Mutational analysis of an antibody Fv modelled against an archaeal hydrogenase

The target is a protein annotated as hydrogenase, from unclassified Candidatus Bathyarchaeota.

Target sequence: MCLAVPGLVESVAGRTAVVDFGGVKREAVVDLMEPGAVKPGVYVLVHTGFVIQILDRREAEETLELWREVLRNVEPYGEL

Starting Fv, numbered sequentially along each chain: VH: QVQLQESGPGLVAPSQSLSITCTVSGFSFTDAFDNWVRQPPGKGLEWLGMIDSEGARLYNSALKSRLSISKDNSKSQVFLKMNSLHTDDTARYYCARNEGPDKWYWGQGTTLTVSS VL: DIVLTQSPASLSASVGETVTITCRASGNVLKLFAWYQQKQGKSPQLLVYYIDKLGDGVPSRFSGSGSGTQYSLKINSLQPDDFGSYYCQHFFLAPMTFGGGTKLEIK

Predicted structure:
């Protein structure tokens, strides 16, 4: 039970992609996807460090809009 | 191999506060997500909130004003605090951890009864 | 909030029968959809994740399907161990929500 994050693939090297989540870049494993399906410029959902789904542009834009609302409710930083 | 165990007070009076501790063993701290879920007797499951490995938190909006989730990575513990308890808060409380696509682990749960 | 409407609320069936439980989402949850089994007095256990992927150790007589807003869990050839409660769940947006549950009872 954790949130999946939409992002834009920046590069792919071997079994990993660098995914841009609105300025924050993280690596994600592409092993769950068909070979060659994850390419620079493709929108993806990432869950638990894995690319789990490719989004078309419309799905990506709608998902990012909803995700921005979720982020406004996230409380960053744990208690000290 | 990951194991979770909840511990809490069992019985609490209305208007008081609840604290429940989830102790996690057999895990690494990379990208794990800890969740709290409750289940009233004979009813369904309700997600309460989550905390990630860095301490970022997200709460069920209906309960947000009364909830606080925190963690102590050095003790491998996750905490749920809930204020202003009602009898409707009577439920079994679970912690649940996700560490990968199919690595979802649940504790046995601990029962909270809110009664005068 | 995305609401999951699960049906039926209860279901009686015999060992060896095939049953289908459905779950309708009020909005598209993409692949962020799971099914859980909960036996009386036990914690929930993952059955299916990402719509149609079986959890570790889950028998192949369980299968999930669906897309967008409509999802199903199918249990082929029911075994005695399959009786209990079943919950659908999405984890696309907060709050993450569960369906109301389906109690599967032996006939």
């Amino acid at each position: 039970m954790c949130l999946a994050v939409p992002g834009l693939v920046e590069s792919v090297a071997g079994r990993t992609a660098v995914v841009d989540f609105g300025g924050v870049k993280r690596e994600a494993v592409v092993d769950l996807m068909e070979p060659g399906a994850v390419k620079p410029g493709v929108y993806v959902l990432v869950h638990t460090g894995f690319v789990i789904q490719i989004l078309d542009r419309r799905e990506a834009e709608e998902t990012l809009e909803l995700w921005r609302e979720v982020l406004r409710n996230v409380e960053p930083y744990g208690e000290l | 191999q990951v194991q979770l165990q909840e511990s809490g007070p069992g019985l609490v009076a209305p208007s008081q506060s609840l604290s429940i501790t989830c102790t996690v063993s057999g895990f690494s701290f990379t990208d794990a997500f800890d969740n709290w879920v409750r289940q009233p007797p004979g009813k369904g499951l309700e997600w309460l909130g989550m905390i990630d490995s860095e301490g970022a938190r997200l709460y069920n909006s209906a309960l947000k004003s009364r909830l606080s989730i925190s963690k102590d990575n050095s003790k491998s513990q996750v905490f749920l605090k809930m204020n202003s308890l009602h009898t409707d808060d009577t439920a079994r409380y679970y912690c649940a951890r996700n560490e990968g696509p199919d690595k979802w682990y649940w504790g046995q749960g601990t029962t909270l009864t809110v009664s005068s | 909030d995305i609401v999951l409407t699960q049906s039926p609320a209860s279901l009686s069936a015999s060992v060896g029968e095939t049953v289908t439980i459905t779950c309708r989402a009020s909005g598209n949850v993409l692949k962020l959809f799971a099914w859980y089994q909960q036996k009386q007095g036990k914690s929930p256990q993952l059955l299916v994740y990402y719509i149609d992927k079986l959890g570790d150790g889950v028998p192949s007589r369980f299968s999930g399907s669906g897309s967008g807003t409509q999802y199903s869990l199918k249990i082929n050839s029911l075994q005695p161990d399959d009786f209990g409660s079943y919950y659908c769940q999405h984890f696309f947006l907060a709050p993450m929500t569960f369906g109301g549950g389906t109690k599967l009872e032996i006939k």

All structures and binding outcomes described here are computational estimates, and none has been measured.

The first variant combines heavy-chain N98T with light-chain F92I, and computed binding goes up. In CDR-H3, the asparagine only grazes the target, whereas the threonine packs against target M1 and C2 and hydrogen bonds to the M1 backbone. In CDR-L3, the isoleucine keeps the phenylalanine's contact with target L66 but gives up T63. A better grip on the target's N-terminus is a plausible source of the gain, although neither mutation is examined alone. Both enter the baseline, the design on which further mutations are made.

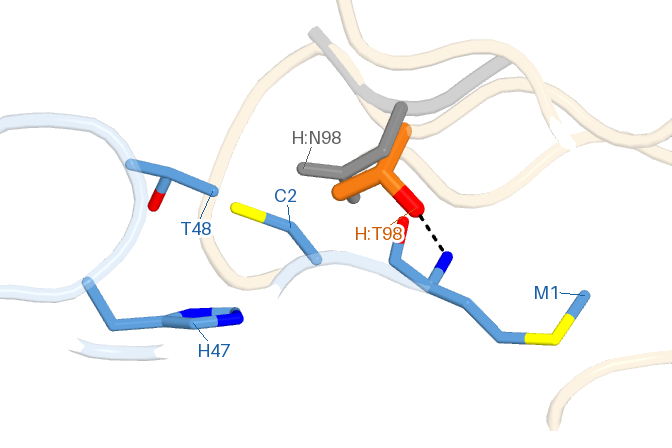
Heavy-chain N98T beside target M1, C2, H47 and T48, with the old side chain in gray, the new one in orange and target residues in blue. In every panel, a dashed line is a polar contact in that particular model; the description keeps to bonds found in a majority of the models.

Light-chain L30R, in CDR-L1, is predicted to destabilize the complex. The leucine packs on target L45 and E59. The arginine forms a salt bridge with E59 and reaches Q53, but it leaves L45, and neighboring light-chain K31 loses its backbone hydrogen bond to Q53 while gaining one to I52. The new charge pair apparently does not repay the lost nonpolar packing and the local rearrangement, so the leucine stays.

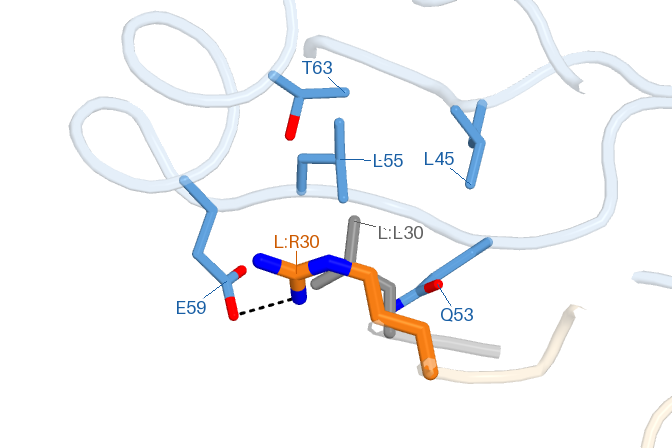
Light-chain L30R with target L45, Q53, L55, E59 and T63.

The calculation strongly disfavors heavy-chain P101N. In the baseline, this CDR-H3 proline rests against target L32 and F50, while the variant yields no reliable model of the complex. Proline offers a nonpolar ring and restricts the loop backbone, and a flexible, polar asparagine would plausibly lose both advantages. The mutation is dropped.

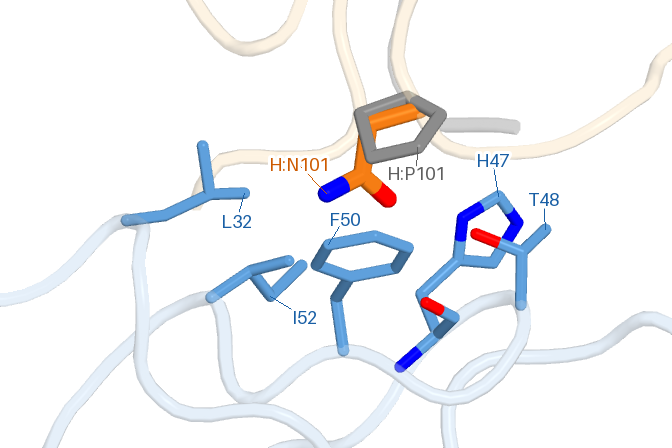
Heavy-chain P101N with target L32, H47, T48, F50 and I52.

With light-chain M96L, computed binding goes down. The CDR-L3 methionine lies against target M1, C2 and L3, but the leucine makes only a glancing contact with L3. Both side chains are hydrophobic, so the difference is probably one of shape, with the longer, unbranched methionine better able to follow the target's N-terminal segment. The baseline keeps methionine.

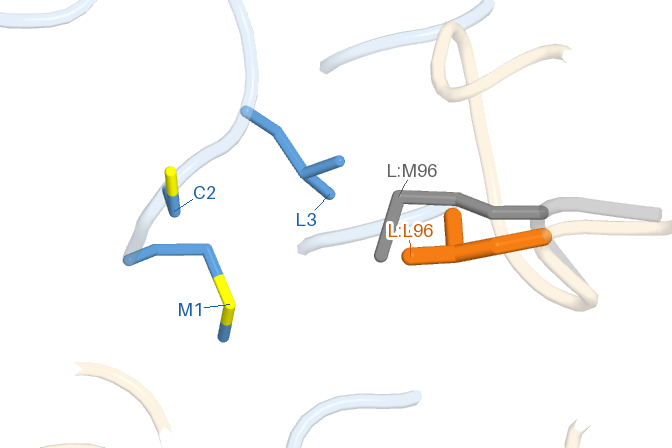
Light-chain M96L next to target M1, C2 and L3.

Heavy-chain E54S is predicted to be tolerated, with essentially no change in binding. Glutamate and serine at this CDR-H2 position both just brush target Y77, which suggests that the side chain contributes little in this background. The mutation is not carried forward.

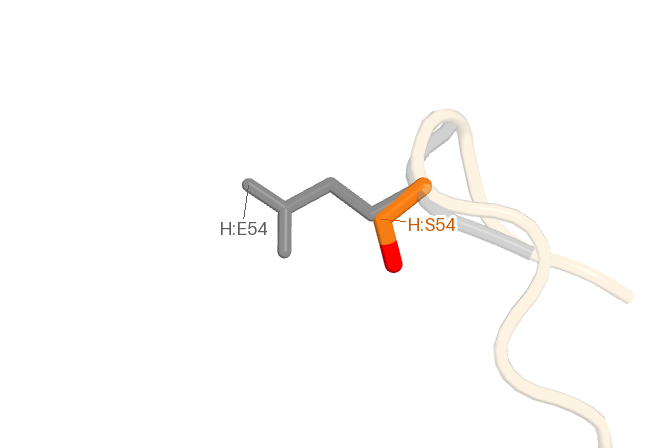
Heavy-chain E54S, with no target residue near enough to be drawn.

Heavy-chain T98Q is predicted to be damaging. The glutamine hydrogen bonds to the backbone of both target M1 and C2, where the threonine bonds to M1 only, and its packing shifts from C2 to T48. However, heavy-chain V37 loses contact with M1, and light-chain L30 moves from target E59 to L55. The longer side chain may disturb the seating of the N-terminus, in which case an extra hydrogen bond is poor compensation. Threonine is retained.

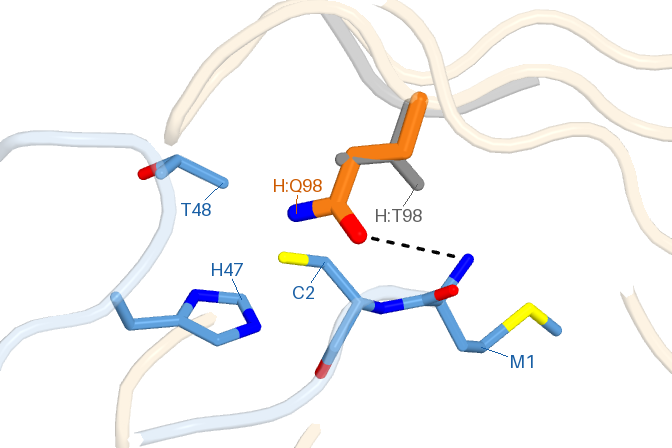
Heavy-chain T98Q with target M1, C2, H47 and T48.

Pairing heavy-chain L58Q with light-chain K31Y sends computed binding sharply down. In the baseline, the CDR-H2 leucine packs on target N73 and V74, and the CDR-L1 lysine lies against target Q53 and hydrogen bonds to it through its own backbone. The variant cannot be placed on the target with confidence. Either the polar glutamine or the bulky tyrosine could be responsible, and neither is kept.

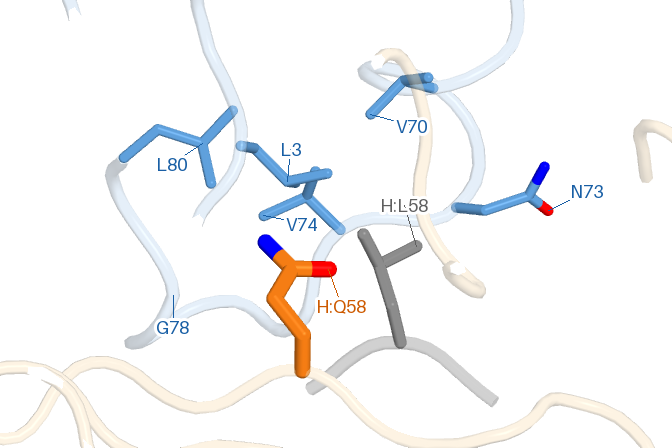
Heavy-chain L58Q with target L3, V70, N73, V74, G78 and L80.

The combination of heavy-chain N35R and light-chain Y50R is predicted to be severely damaging. The CDR-H1 asparagine normally packs on target M1 and hydrogen bonds to its backbone, while the CDR-L2 tyrosine hydrogen bonds to target H47 and packs on H47 and I52. No dependable binding geometry emerges with the arginines. Long, charged side chains probably suit these closely fitted sites poorly, though their separate effects are unknown. The baseline is unchanged.

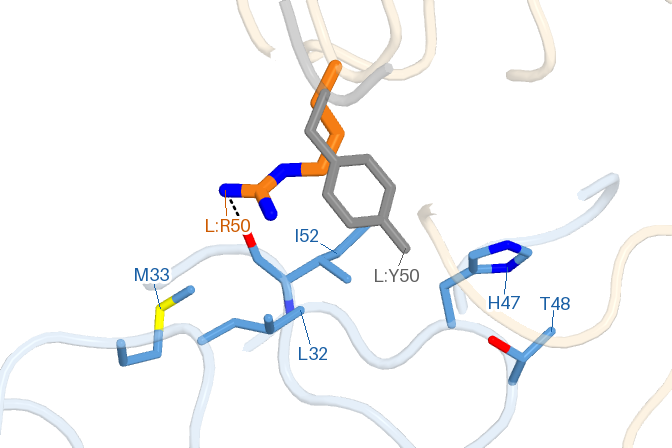
Light-chain Y50R with target L32, M33, H47, T48 and I52.

Heavy-chain T98E together with light-chain I92L is strongly disfavored by the calculation. The glutamate hydrogen bonds to target H47 and the C2 backbone but abandons M1, and the leucine loosens the isoleucine's packing on target L66. Heavy-chain V37 and W106 and light-chain Q89 also lose M1, although heavy-chain M50 picks it up. As with glutamine, a longer residue at position 98 seems to unsettle the N-terminal methionine, but the light-chain mutation may share the cost. Both are discarded.

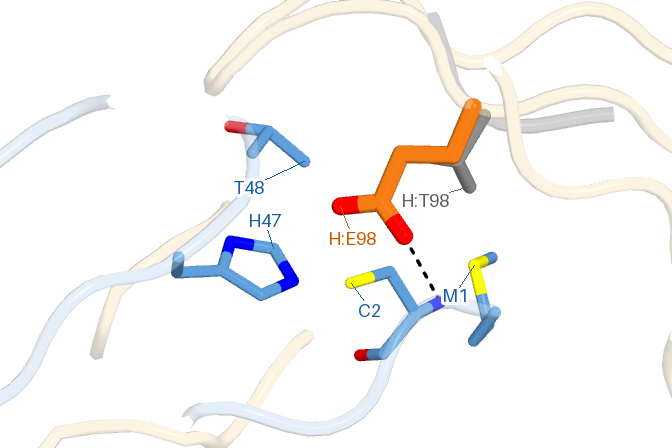
Heavy-chain T98E beside target M1, C2, H47 and T48.

A large drop in computed binding follows heavy-chain G55M/P101D. The CDR-H2 glycine sits at the edge of the target loop from E75 to Y77, and the proline covers target L32 and F50. The variant's model is too uncertain to assign new contacts. Aspartate would put a charge against a hydrophobic patch, consistent with the earlier result for asparagine, but methionine could also crowd the space beside the glycine. Neither mutation is adopted.

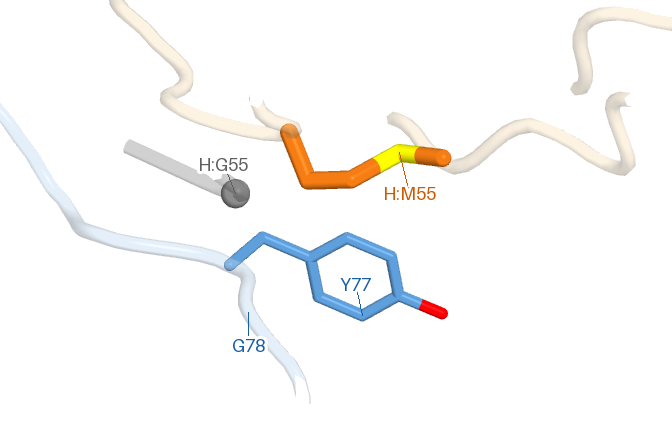
Heavy-chain G55M near target Y77 and G78.

Heavy-chain F33L with light-chain L30W leaves computed binding about level. The leucine in CDR-H1 packs on target C2, as the phenylalanine does. The tryptophan gives up target L45 but spreads over L55, E59, E62 and T63. Meanwhile, heavy-chain N35 and V37 lose their hold on target M1, so gains at the periphery may be offset by losses at the N-terminus. The baseline stays as it is.

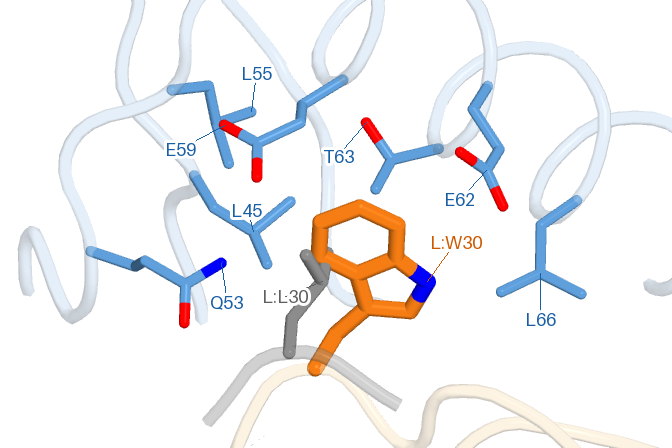
Light-chain L30W with target L45, Q53, L55, E59, E62, T63 and L66.

Light-chain F91T/M96W is predicted to destabilize the complex greatly. These CDR-L3 mutations remove an aromatic ring that packs on target H47 and replace the methionine that follows target M1, C2 and L3. The resulting model gives no trustworthy arrangement of the partners. A rigid indole may fit poorly where even leucine is disfavored, and threonine may be too small to cover H47, but the effects cannot be separated. The pair is set aside.

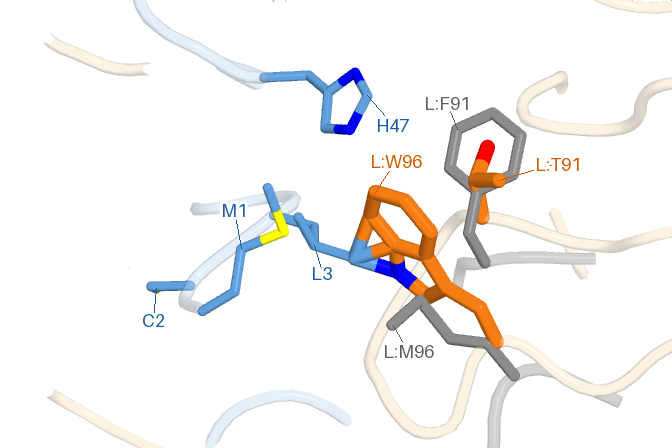
Light-chain F91T/M96W with target M1, C2, L3 and H47.

For heavy-chain G55I combined with light-chain Y50L, computed binding falls steeply. Isoleucine adds a branched side chain beside target E75, P76 and Y77, while leucine lacks the hydroxyl and ring with which the tyrosine engages target H47 and I52. No convincing complex is obtained. Each position has now been changed in two heavily disfavored variants, but never alone, so its individual importance remains uncertain. Glycine and tyrosine are kept.

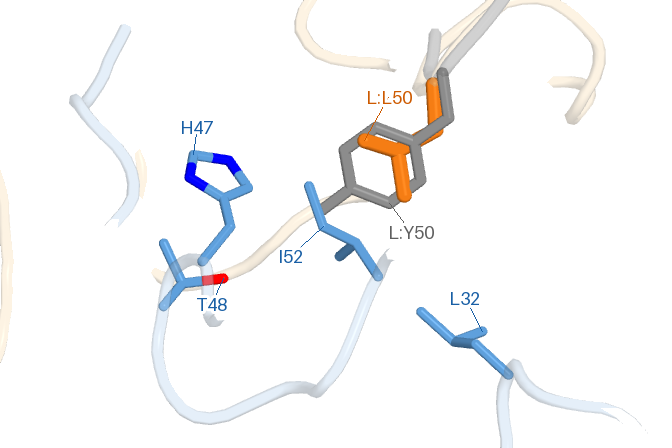
Light-chain Y50L with target L32, H47, T48 and I52.

The variant carrying heavy-chain L58Y and light-chain L93R is predicted to be highly damaging. The tyrosine keeps target V74 and exchanges N73 for L3. The CDR-L3 arginine preserves the leucine's contact with target L66 and adds a salt bridge to E69. Despite these additions, heavy-chain V37 and W106 no longer pack on target M1, which suggests that larger residues along this helix shift the target out of its preferred seat. Both leucines remain.

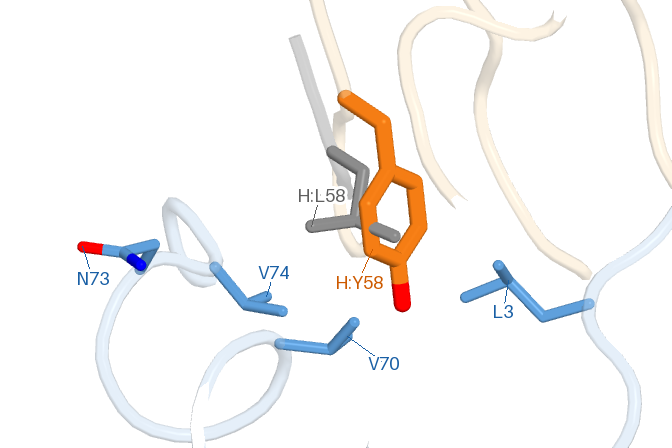
Heavy-chain L58Y with target L3, V70, N73 and V74.

Heavy-chain R57Y/G100N is heavily disfavored by the calculation. The CDR-H2 arginine packs on target E75, pairs with it backbone to backbone, and hydrogen bonds to the P76 backbone. The tyrosine instead packs on G78 and E79 and makes backbone hydrogen bonds to G78 and L80. Heavy-chain Y59 and K64 also lose E75, the latter giving up a salt bridge. The asparagine in CDR-H3 only skims target T48 and F50. The altered register of the target's tail is a plausible cause, though replacing the glycine may also strain its loop. Neither mutation is carried forward.

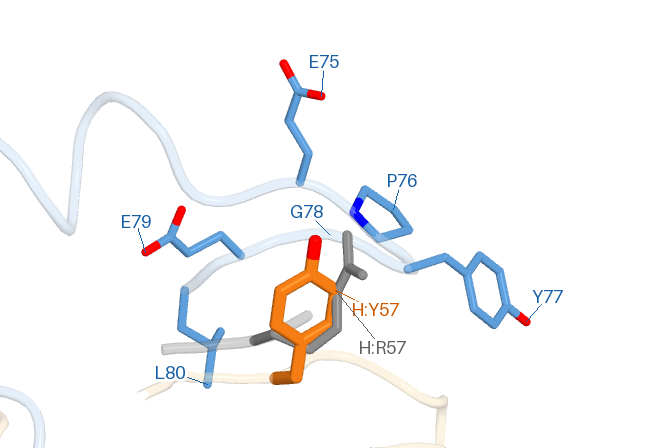
Heavy-chain R57Y along the target segment from E75 to L80.

Heavy-chain F33H/D52N is predicted to be advantageous. The histidine packs on target C2 just as the phenylalanine does, and neither aspartate nor asparagine at CDR-H2 position 52 makes a persistent target contact. The contacts therefore do not explain the gain, nor show which mutation supplies it. Both join the baseline.

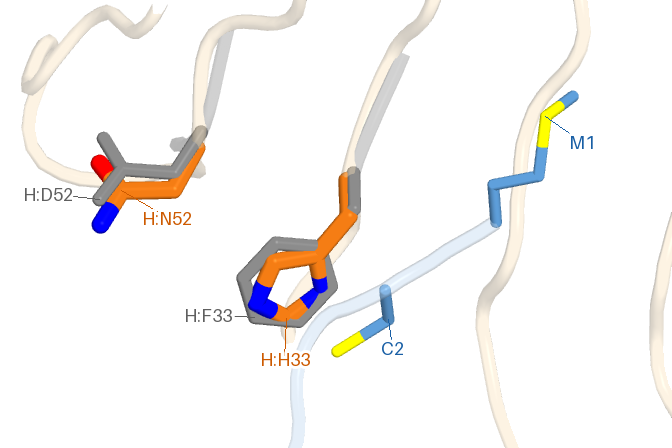
Heavy-chain F33H/D52N near target M1 and C2.

Light-chain L32A is predicted to stabilize the complex. The CDR-L1 leucine packs on target A4 and L45, which the alanine scarcely reaches. In exchange, light-chain F91 gains a backbone-to-backbone hydrogen bond with A4, light-chain L30 packs on target Q53, and heavy-chain W104 packs on target H47. Removing bulk appears to let the surrounding residues settle closer to the target. The mutation is kept.

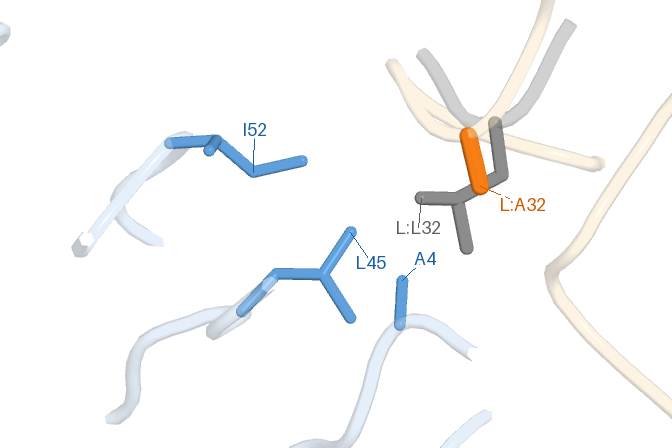
Light-chain L32A with target A4, L45 and I52.

This last variant is the best design overall, carrying heavy-chain F33H/D52N/N98T and light-chain L32A/F92I. Its computed binding is far above that of the starting Fv, and its interface is modelled with confidence.

Final sequence: VH: QVQLQESGPGLVAPSQSLSITCTVSGFSFTDAHDNWVRQPPGKGLEWLGMINSEGARLYNSALKSRLSISKDNSKSQVFLKMNSLHTDDTARYYCARTEGPDKWYWGQGTTLTVSS VL: DIVLTQSPASLSASVGETVTITCRASGNVLKAFAWYQQKQGKSPQLLVYYIDKLGDGVPSRFSGSGSGTQYSLKINSLQPDDFGSYYCQHFILAPMTFGGGTKLEIK

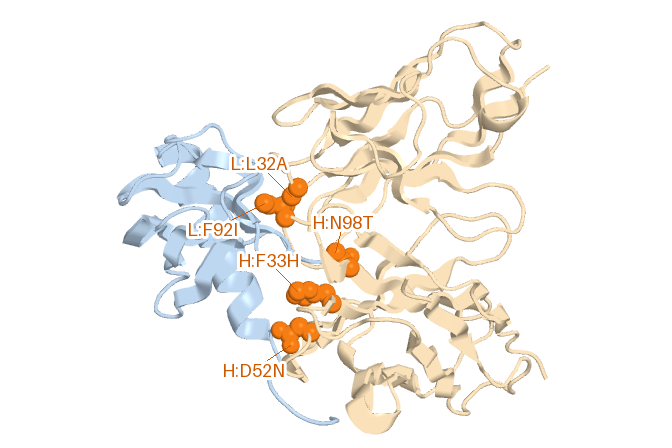
The final complex, with the target in pale blue, the binder in pale orange and side chains that differ from the start as orange spheres.

Taken together, the predictions favor a binder that closely encloses the target's N-terminus. Target M1 is held by heavy-chain V37 and W106 and light-chain Q89, M96 and F98, with the compact polar side chains of heavy-chain N35 and T98 hydrogen bonding to its backbone. Position 98 does best with threonine among the residues tried, and light-chain position 96 with a flexible methionine. Heavy-chain H33 covers target C2, and a small residue at light-chain position 32 appears to leave room for backbone pairing with target A4.

Around this center, the modelled interface uses aromatic residues against target H47 (light-chain Y50 and F91, heavy-chain W104), heavy-chain P101 against target F50, and aliphatic residues against target L45 and the helical surface from T63 to N73 (light-chain L30, I92 and L93, heavy-chain L58). Positive charge is well placed at target E75, where heavy-chain R57 and K64 form salt bridges. Heavy-chain E54 also pairs with target R26 in the final model, although it seems dispensable in an earlier baseline.

The calculation disfavors polar replacements for heavy-chain P101, longer side chains at heavy-chain position 98, and variants that gain a peripheral salt bridge while loosening the packing on target L45 or M1. With less certainty, because the evidence comes from paired mutations, it also argues against enlarging heavy-chain G55 or replacing heavy-chain R57 or light-chain Y50.